Target, an acyl-CoA thioesterase from Actinomycetota: MDAPEAPRFTTQVRVRYADTDAAGVAYYANYLVFFEVARVELLRALGCPITEVEARGFHLPVIEAHVRYRRPARLDDLLDVTLVKGRVGPASFDFDYEVTRDAELVTTGWTRLACVDAGSGRAVALPDWLLELFERIPASAGAAR

Starting minibinder: MSKKMVKAEVFDENGKLVEVKVIPKEDLMSFVKSKDGMVVAILLDENGEEDFDELEVYVFRRKLAKEYGIDFEDN

Backbone model:
């Protein structure tokens, strides 16, 4: 048995009325909000909350996303949202997400975020401080793309 | 051999739905490249319906990415 993988970051989200459709089921668009909670809380845990990223002059907007929905989540479910880093490109990067309820897979997905200089409104290379933070984030296992 | 289809929804800069089209999944990137708005593509089952047990959704903000100077890559 090889050494265990580094721990993945997980945060919890409670499904609220605002997250559900008329049938009481969390709608796919709301998983993008759950993904956002996870990445915001990850940055906070790394000591660089999103307001610090903004203060340093950067925006991290989502430019592409994918959601694969396996099971419904319902009002008042407590979801574990686990994320790892995916591809880190010159001016963009991916997070990969797994959403579980009691260890049962509910949803998977990914987001691609641009690294945008707030002053110019243009994508720029990830600054060194952001790359250093990302070195502390576990990568997706088995994803060699 | 059945062809996978997606329902492509296009939203304007105000978040208003302005176009809905059902297209083959292999045409999705051409479709996305031709649009200025956000595109949400929902995979359809063999009956042309959304399968809530295995719902699969793609979101593209190509105009936003282009304004930042990022081109989408298909590889």
């Amino acid at each position: 048995m090889d050494a265990p993988e580094a721990p993945r970051f997980t945060t919890q989200v409670r499904v609220r009325y605002a997250d559900t459709d008329a049938a009481g089921v969390a709608y796919y668009a709301n998983y993008l909000v759950f993904f956002e909670v996870a990445r915001v809380e990850l940055l906070r845990a790394l000591g660089c909350p999103i307001t610090e990223v903004e203060a340093r002059g950067f925006h991290l907007p989502v430019i592409e996303a994918h959601v694969r929905y396996r099971r419904p989540a319902r009002l008042d479910d407590l979801l574990d949202v686990t994320l790892v880093k995916g591809r880190v490109g010159p001016a963009s990067f991916d997070f990969d997400y797994e959403v579980t309820r009691d260890a049962e897979l509910v949803t998977t997905g990914w987001t691609r975020l641009a690294c945008v200089d707030a002053g110019s409104g243009r994508a720029v290379a990830l600054p060194d401080w952001l790359l250093e933070l990302f070195e502390r984030i576990p990568a997706s296992a088995g994803a060699a793309r | 051999m059945s062809k996978k289809m997606v329902k492509a929804e296009v939203f304007d800069e105000n978040g208003k739905l302005v176009e809905v089209k059902v297209i083959p999944k292999e045409d999705l990137m051409s479709f996305v490249k031709s649009k200025d708005g956000m595109v949400v593509a929902i995979l359809l089952d063999e009956n042309g319906e959304e399968d809530f047990d295995e719902l699969e959704v793609y979101v593209f903000r190509r105009k936003l990415a282009k304004e930042y100077g990022i081109d989408f890559e298909d590889n």

All structures and binding effects here are computational predictions, with no experimental measurement behind them.

## Trial 1

The binder substitutions D53E, Y58I and V59K are together predicted to impair binding. Positions 58 and 59 lie in the binder's fourth strand, which pairs with a target strand. Ile58 rests against target His66 as tyrosine did, and Lys59 keeps the backbone hydrogen bond to target Ala65, but binder Glu56 stops packing against His66. Loop position 53 only grazes the target with either acid. Weaker cover over the histidine may contribute. The starting design remains the incumbent.

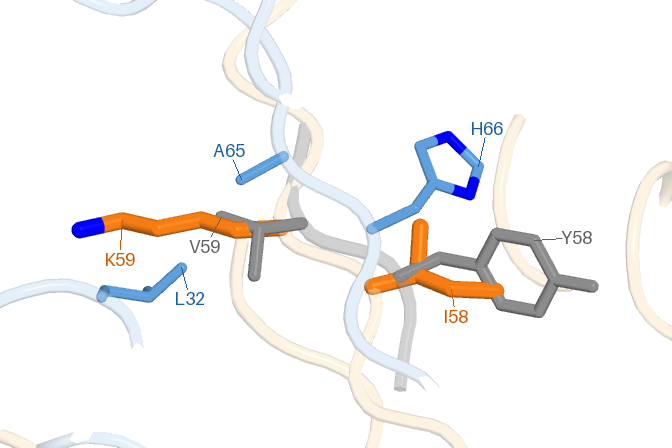
V59K and Y58I near target Leu32, Ala65 and His66, with old side chains in gray, new ones in orange and target residues in blue. Each close-up shows one of several predicted models, with close polar atoms joined by dashes; the text counts only contacts that most of the models share.

## Trial 2

With D53M and Y68Q, the design ranks lower. Met53 gains packing against target Arg70 and Arg71. In the binder's second helix, Gln68 retains tyrosine's contact with target Val116 and backbone bond to Ala123, but loses Pro61 and Ile63. A polar amide may suit this nonpolar patch poorly, though its effect cannot be separated from the methionine's.

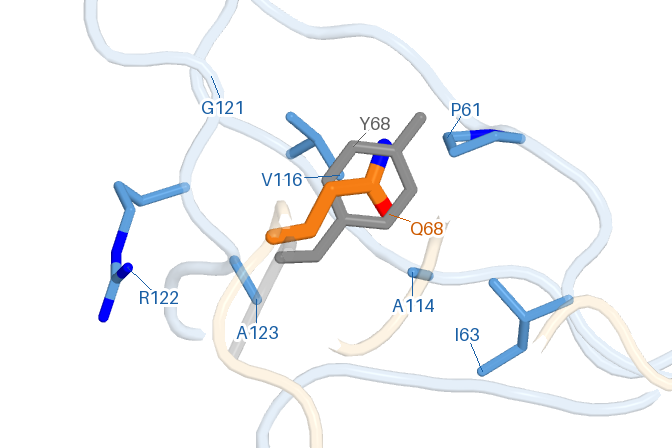
Y68Q near target Pro61, Ile63, Val116 and Ala123.

## Trial 3

V18I, Y58A and Y68L bring a predicted loss. Position 18, in the second strand, has no lasting target contact before or after. Ala58 hardly reaches target His66, where the tyrosine ring used to pack. Leu68 holds on to target Val116 and Ala123 while giving up Pro61 and Ile63. Either side-chain reduction could be responsible, and the incumbent stays.

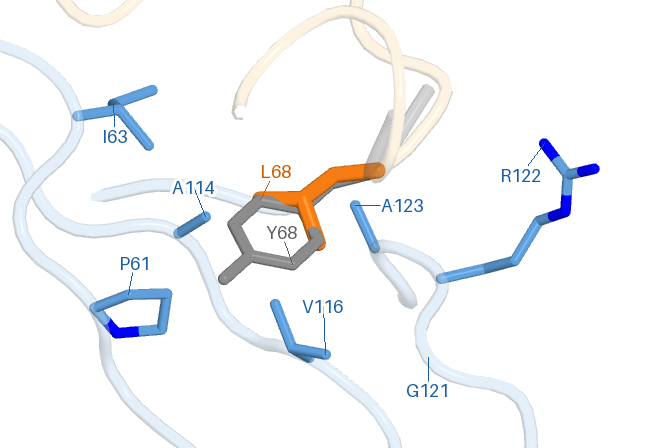
Y68L beside target Pro61, Ile63, Val116 and Ala123.

## Trial 4

Pairing E56D with Y68L is predicted to improve binding. Glu56, in the fourth strand, hydrogen-bonded to target His66 and packed against it. The shorter Asp56 instead meets target Arg68 and forms a salt bridge, a plausible source of the gain. Leu68 makes the same contacts as in trial 3, which suggests that the earlier loss owed more to its companions, probably Y58A. Both substitutions enter the new incumbent.

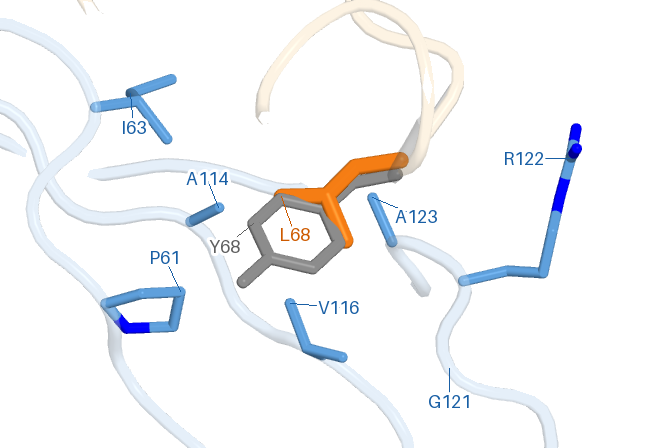
Y68L with target Ile63, Val116 and Ala123 among the surrounding residues.

## Trial 5

V40I and L68V leave predicted binding about the same. In the third strand, Ile40 leans on target Tyr28 just as valine did. Val68 keeps target Val116 and the backbone bond to Ala123, and adds packing on Ala123. Nearby, binder Leu64 picks up target Pro61 and Ile63, while binder Val57 loses target Tyr69. Both positions appear to tolerate these aliphatic exchanges, but neither is retained.

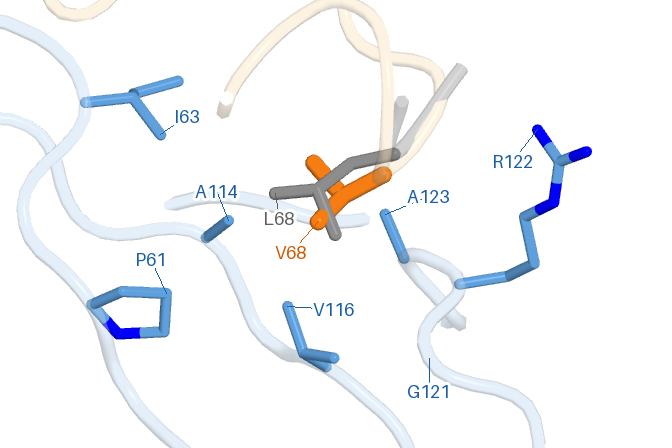
L68V near target Pro61, Ile63, Val116 and Ala123.

## Trial 6

The combination of V59I and I70L is expected to hurt. Ile59 preserves valine's packing and backbone bond with target Ala65 and also reaches Tyr28. In the loop after the second helix, Ile70 touched target Ile63, Ala114 and Ala123, whereas Leu70 keeps only Ala123. Moving the side chain's branch point seems to leave this hydrophobic surface less well filled, the likelier cause of the drop.

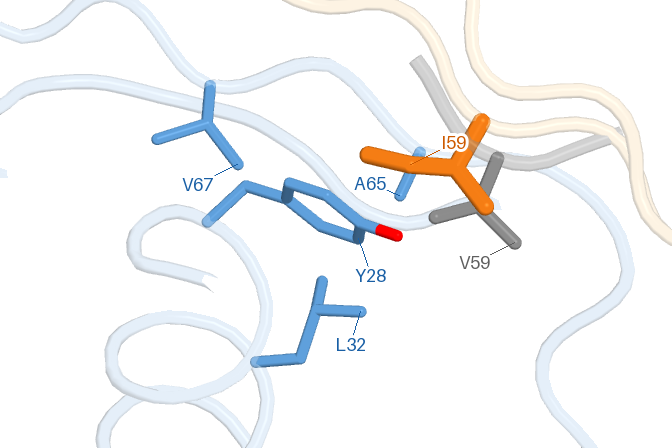
V59I among target Tyr28, Leu32, Ala65 and Val67.

## Trial 7

F60E with R61A ranks far lower. No reliable bound arrangement emerges, so only the former contacts can guide interpretation. Phe60, at the end of the fourth strand, lay against target Glu64, and a glutamate there could repel it. Arg61, in the following loop, packed on target Ile63 and hydrogen-bonded to the backbones of Val62 and Ile63. Alanine lacks the side chain for much of that work.

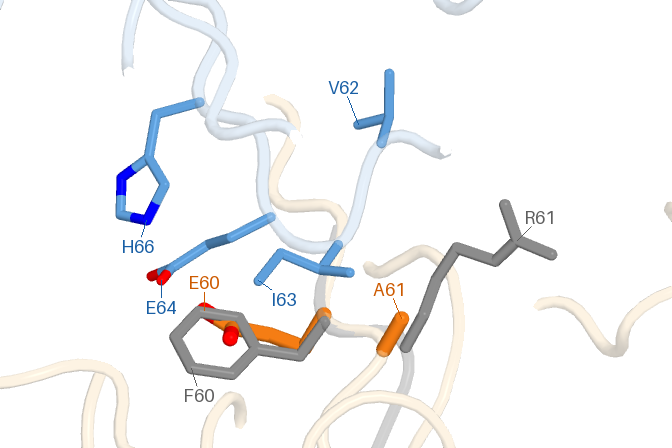
R61A and F60E near target Val62, Ile63, Glu64 and His66.

## Trial 8

F11D and Y58L produce a large predicted loss. The contacts do not explain it: Leu58 still packs on target His66, and position 11, in the first strand, makes no persistent target contact in either form. Replacing an aromatic ring with a charge could destabilize the binder's own fold. This is also another unsuccessful design lacking Tyr58, although that change is never tested alone.

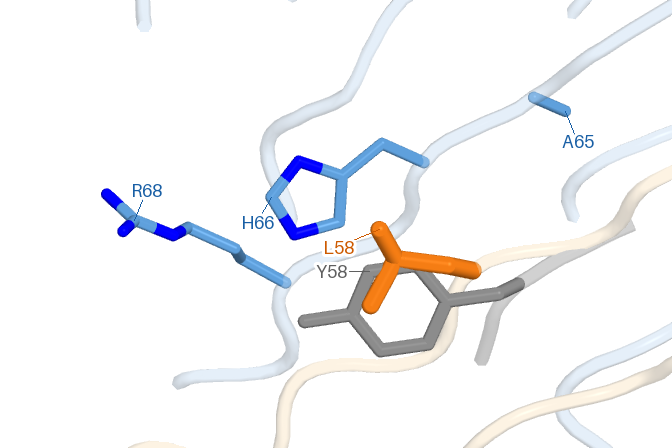
Y58L beside target Ala65, His66 and Arg68.

## Trial 9

After F11W, R61K and L68F, the ranking is essentially unchanged. Trp11 stays clear of the target. Lys61 keeps the packing and backbone bond with target Ile63 but drops arginine's hydrogen bond to Val62. Phe68 regains target Pro61 and Ile63, which the original tyrosine touched. The gain and loss may cancel, or each may matter little. The incumbent holds.

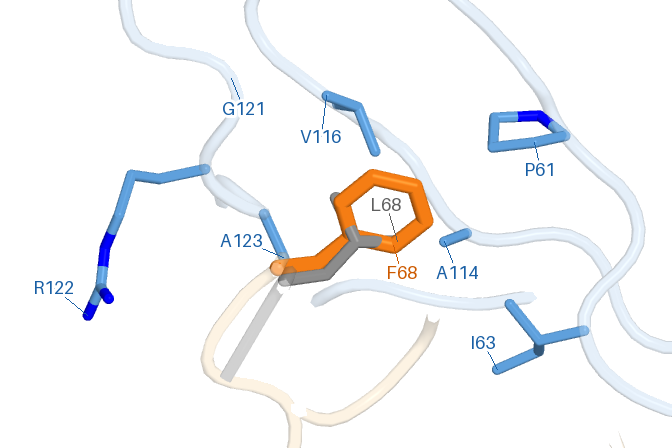
L68F near target Pro61, Ile63, Val116 and Ala123.

## Trial 10

Introducing L55F and F60W is predicted to impair binding severely. Phe55, early in the fourth strand, reproduces leucine's packing on target Tyr28 and Tyr69 and its backbone bond to Tyr69. Trp60 only brushes target Ile63 and Glu64, losing phenylalanine's packing on the glutamate. The larger rings may be hard to accommodate along the paired strands, but the contacts alone hardly account for so large a fall.

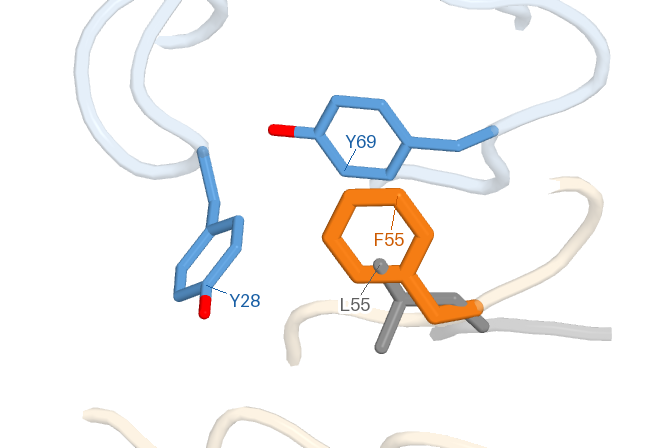
L55F next to target Tyr28 and Tyr69.

## Trial 11

L55A and I70F yield a predicted gain. Despite its small size, Ala55 still touches target Tyr28 and Tyr69 and keeps the backbone bond. Phe70 retains isoleucine's contacts with target Ile63, Ala114 and Ala123 and extends to Ala91 and Ser92. The binder's terminal Asn75 also gains packing and a backbone bond with target Ala91. Broader coverage by the ring is the likely benefit, consistent with the reduced coverage by leucine in trial 6. Both substitutions carry forward.

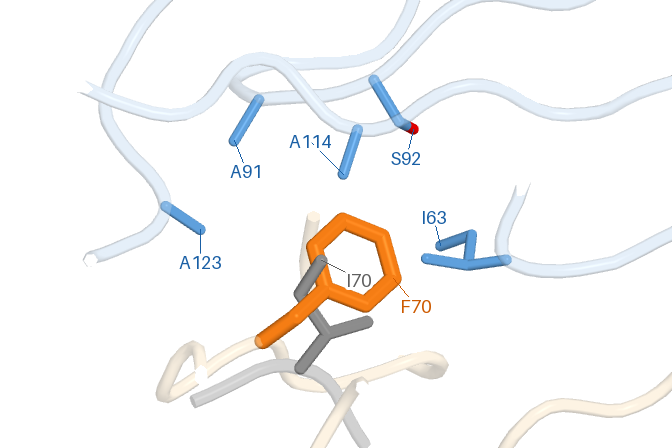
I70F among target Ile63, Ala91, Ser92, Ala114 and Ala123.

## Trial 12

V59A plus F72K ranks far below the incumbent. The complex can no longer be modelled with confidence. Val59 had packed on and backbone-bonded to target Ala65, and Phe72, in the final loop, had covered target Ile63. Alanine offers less nonpolar surface and favors strands less than valine, while lysine brings a charge to a hydrophobic contact. Either could undermine the interface.

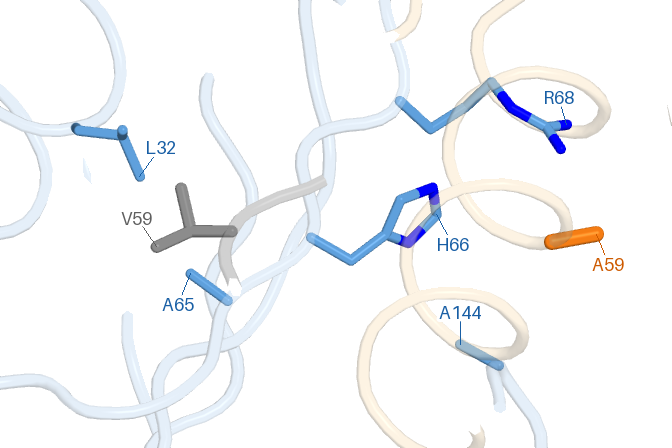
V59A, laid onto the incumbent's pose, near target Leu32, Ala65, His66 and Arg68.

## Trial 13

Together, V22I, A55I and F60R are expected to help. Position 22, in the second strand, remains off the interface. Ile55 has the same partners as alanine, target Tyr28 and Tyr69, and its branched side chain suits a strand. Arg60 replaces phenylalanine's packing on target Glu64 with a salt bridge. Charge pairing is an attractive explanation, especially given the opposite charge in trial 7, though it is not isolated. All three substitutions join the incumbent.

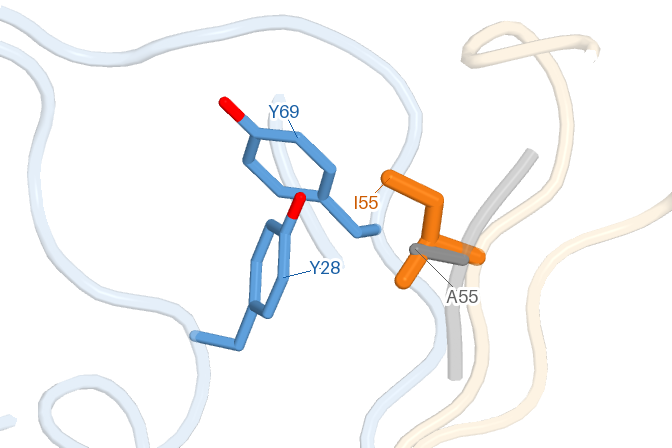
A55I beside target Tyr28 and Tyr69.

## Trial 14

For D56G, V57S and R61I, the predicted loss is large. The binder has no dependable modelled position on the target. In the incumbent, Asp56 engages target His66 as well as Arg68, and Val57 packs on target Tyr28 and Val67 while backbone-bonding to Val67. Glycine removes the salt bridge and may loosen the strand, and serine gives up hydrophobic surface. Isoleucine at 61 cannot offer a side-chain hydrogen bond to target Val62. Their individual costs are unresolved.

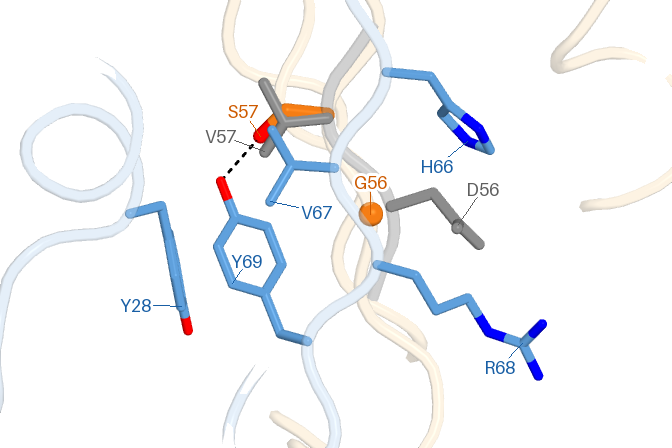
V57S and D56G near target Tyr28, His66, Val67, Arg68 and Tyr69.

## Trial 15

A65G and F70G send the design far down the ranking. Binder Ala65, in the second helix, packed on target Ile63, and glycine loses that contact. Gly70 scarcely touches target Ala123 and abandons Ile63, Ser92 and Ala114. Binder Phe72 picks up target Ala91 and Ser92, but Asn75 loses its backbone bond to Ala91. Lost hydrophobic packing and added flexibility probably both contribute.

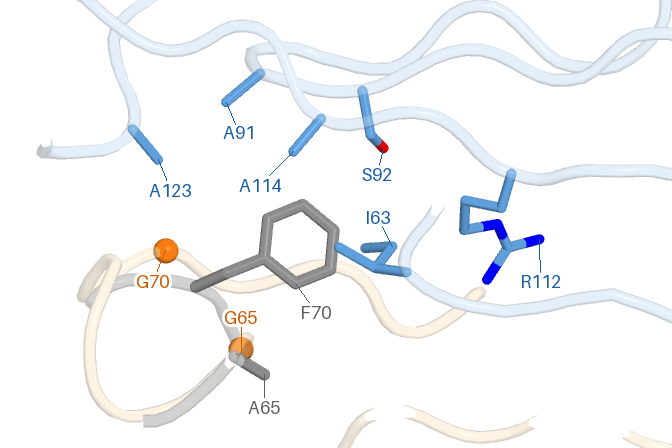
F70G and A65G near target Ile63, Ala91, Ser92, Ala114 and Ala123.

## Trial 16

R60Y and R61F are predicted to impair binding. Tyr60 packs on target Glu64 but cannot form the salt bridge. Phe61 preserves the packing and backbone bond with target Ile63 while losing the hydrogen bond to Val62. Since Lys61 lost that same bond with no net penalty in trial 9, the missing salt bridge is the stronger suspect. The incumbent is kept.

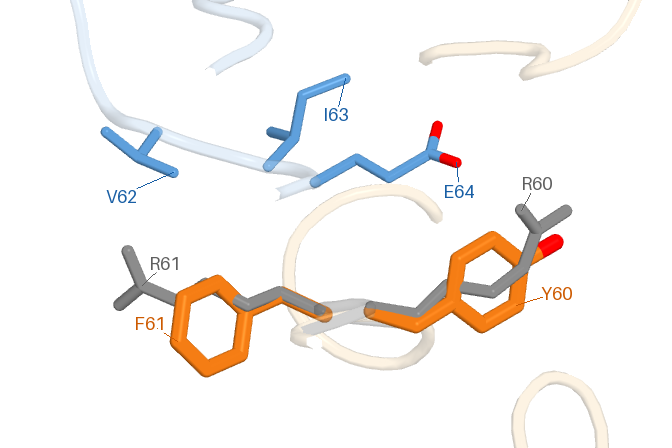
R61F and R60Y beside target Val62, Ile63 and Glu64.

## Final design

The best design comes from trial 13. It carries V22I, L55I, E56D, F60R, Y68L and I70F, ranks far above the start, and has a confidently predicted interface.

Final sequence: MSKKMVKAEVFDENGKLVEVKIIPKEDLMSFVKSKDGMVVAILLDENGEEDFDEIDVYVRRRKLAKELGFDFEDN

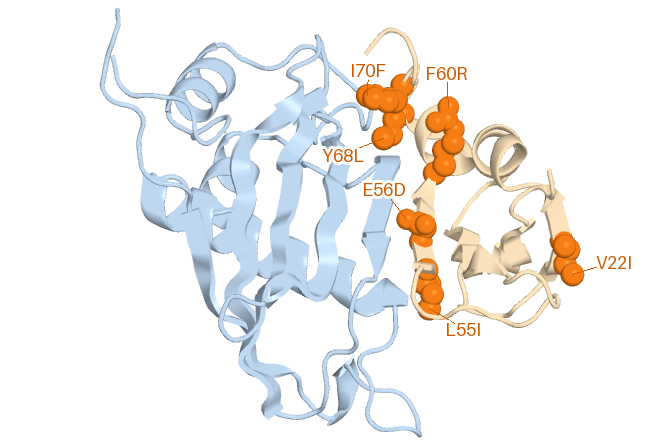
The final complex, with the target in pale blue, the binder in pale orange and side chains that differ from the start as orange spheres.

## What the predictions favor

The predictions favor a binder strand that pairs with the target's backbone, with binder positions 55, 57, 59 and 61 bonded to target Tyr69, Val67, Ala65 and Ile63 respectively. Aliphatic side chains suit 55, 57 and 59, with those at 55 and 57 joining position 40 against target Tyr28. The intervening positions favor chemistry matched to their neighbors: Asp56 for target Arg68, Tyr58 for His66, and Arg60 for Glu64. At 61, arginine adds a hydrogen bond to target Val62, and lysine appears tolerable.

The binder's second helix and final loop should cover the hydrophobic patch around target Ile63, Ala114, Val116 and Ala123. Phenylalanine is favored at 70, supported by Ala65 and Phe72, while 68 accepts leucine, valine or phenylalanine.

Because substitutions were always combined, the cautions are inferences. The predictions argue against shrinking 57, 58, 59 or 70, putting polar or charged side chains at 68 or 72, placing an acid opposite target Glu64, and introducing very bulky rings at 55 and 60 together. Even away from the interface, a charge in place of binder Phe11 may be costly.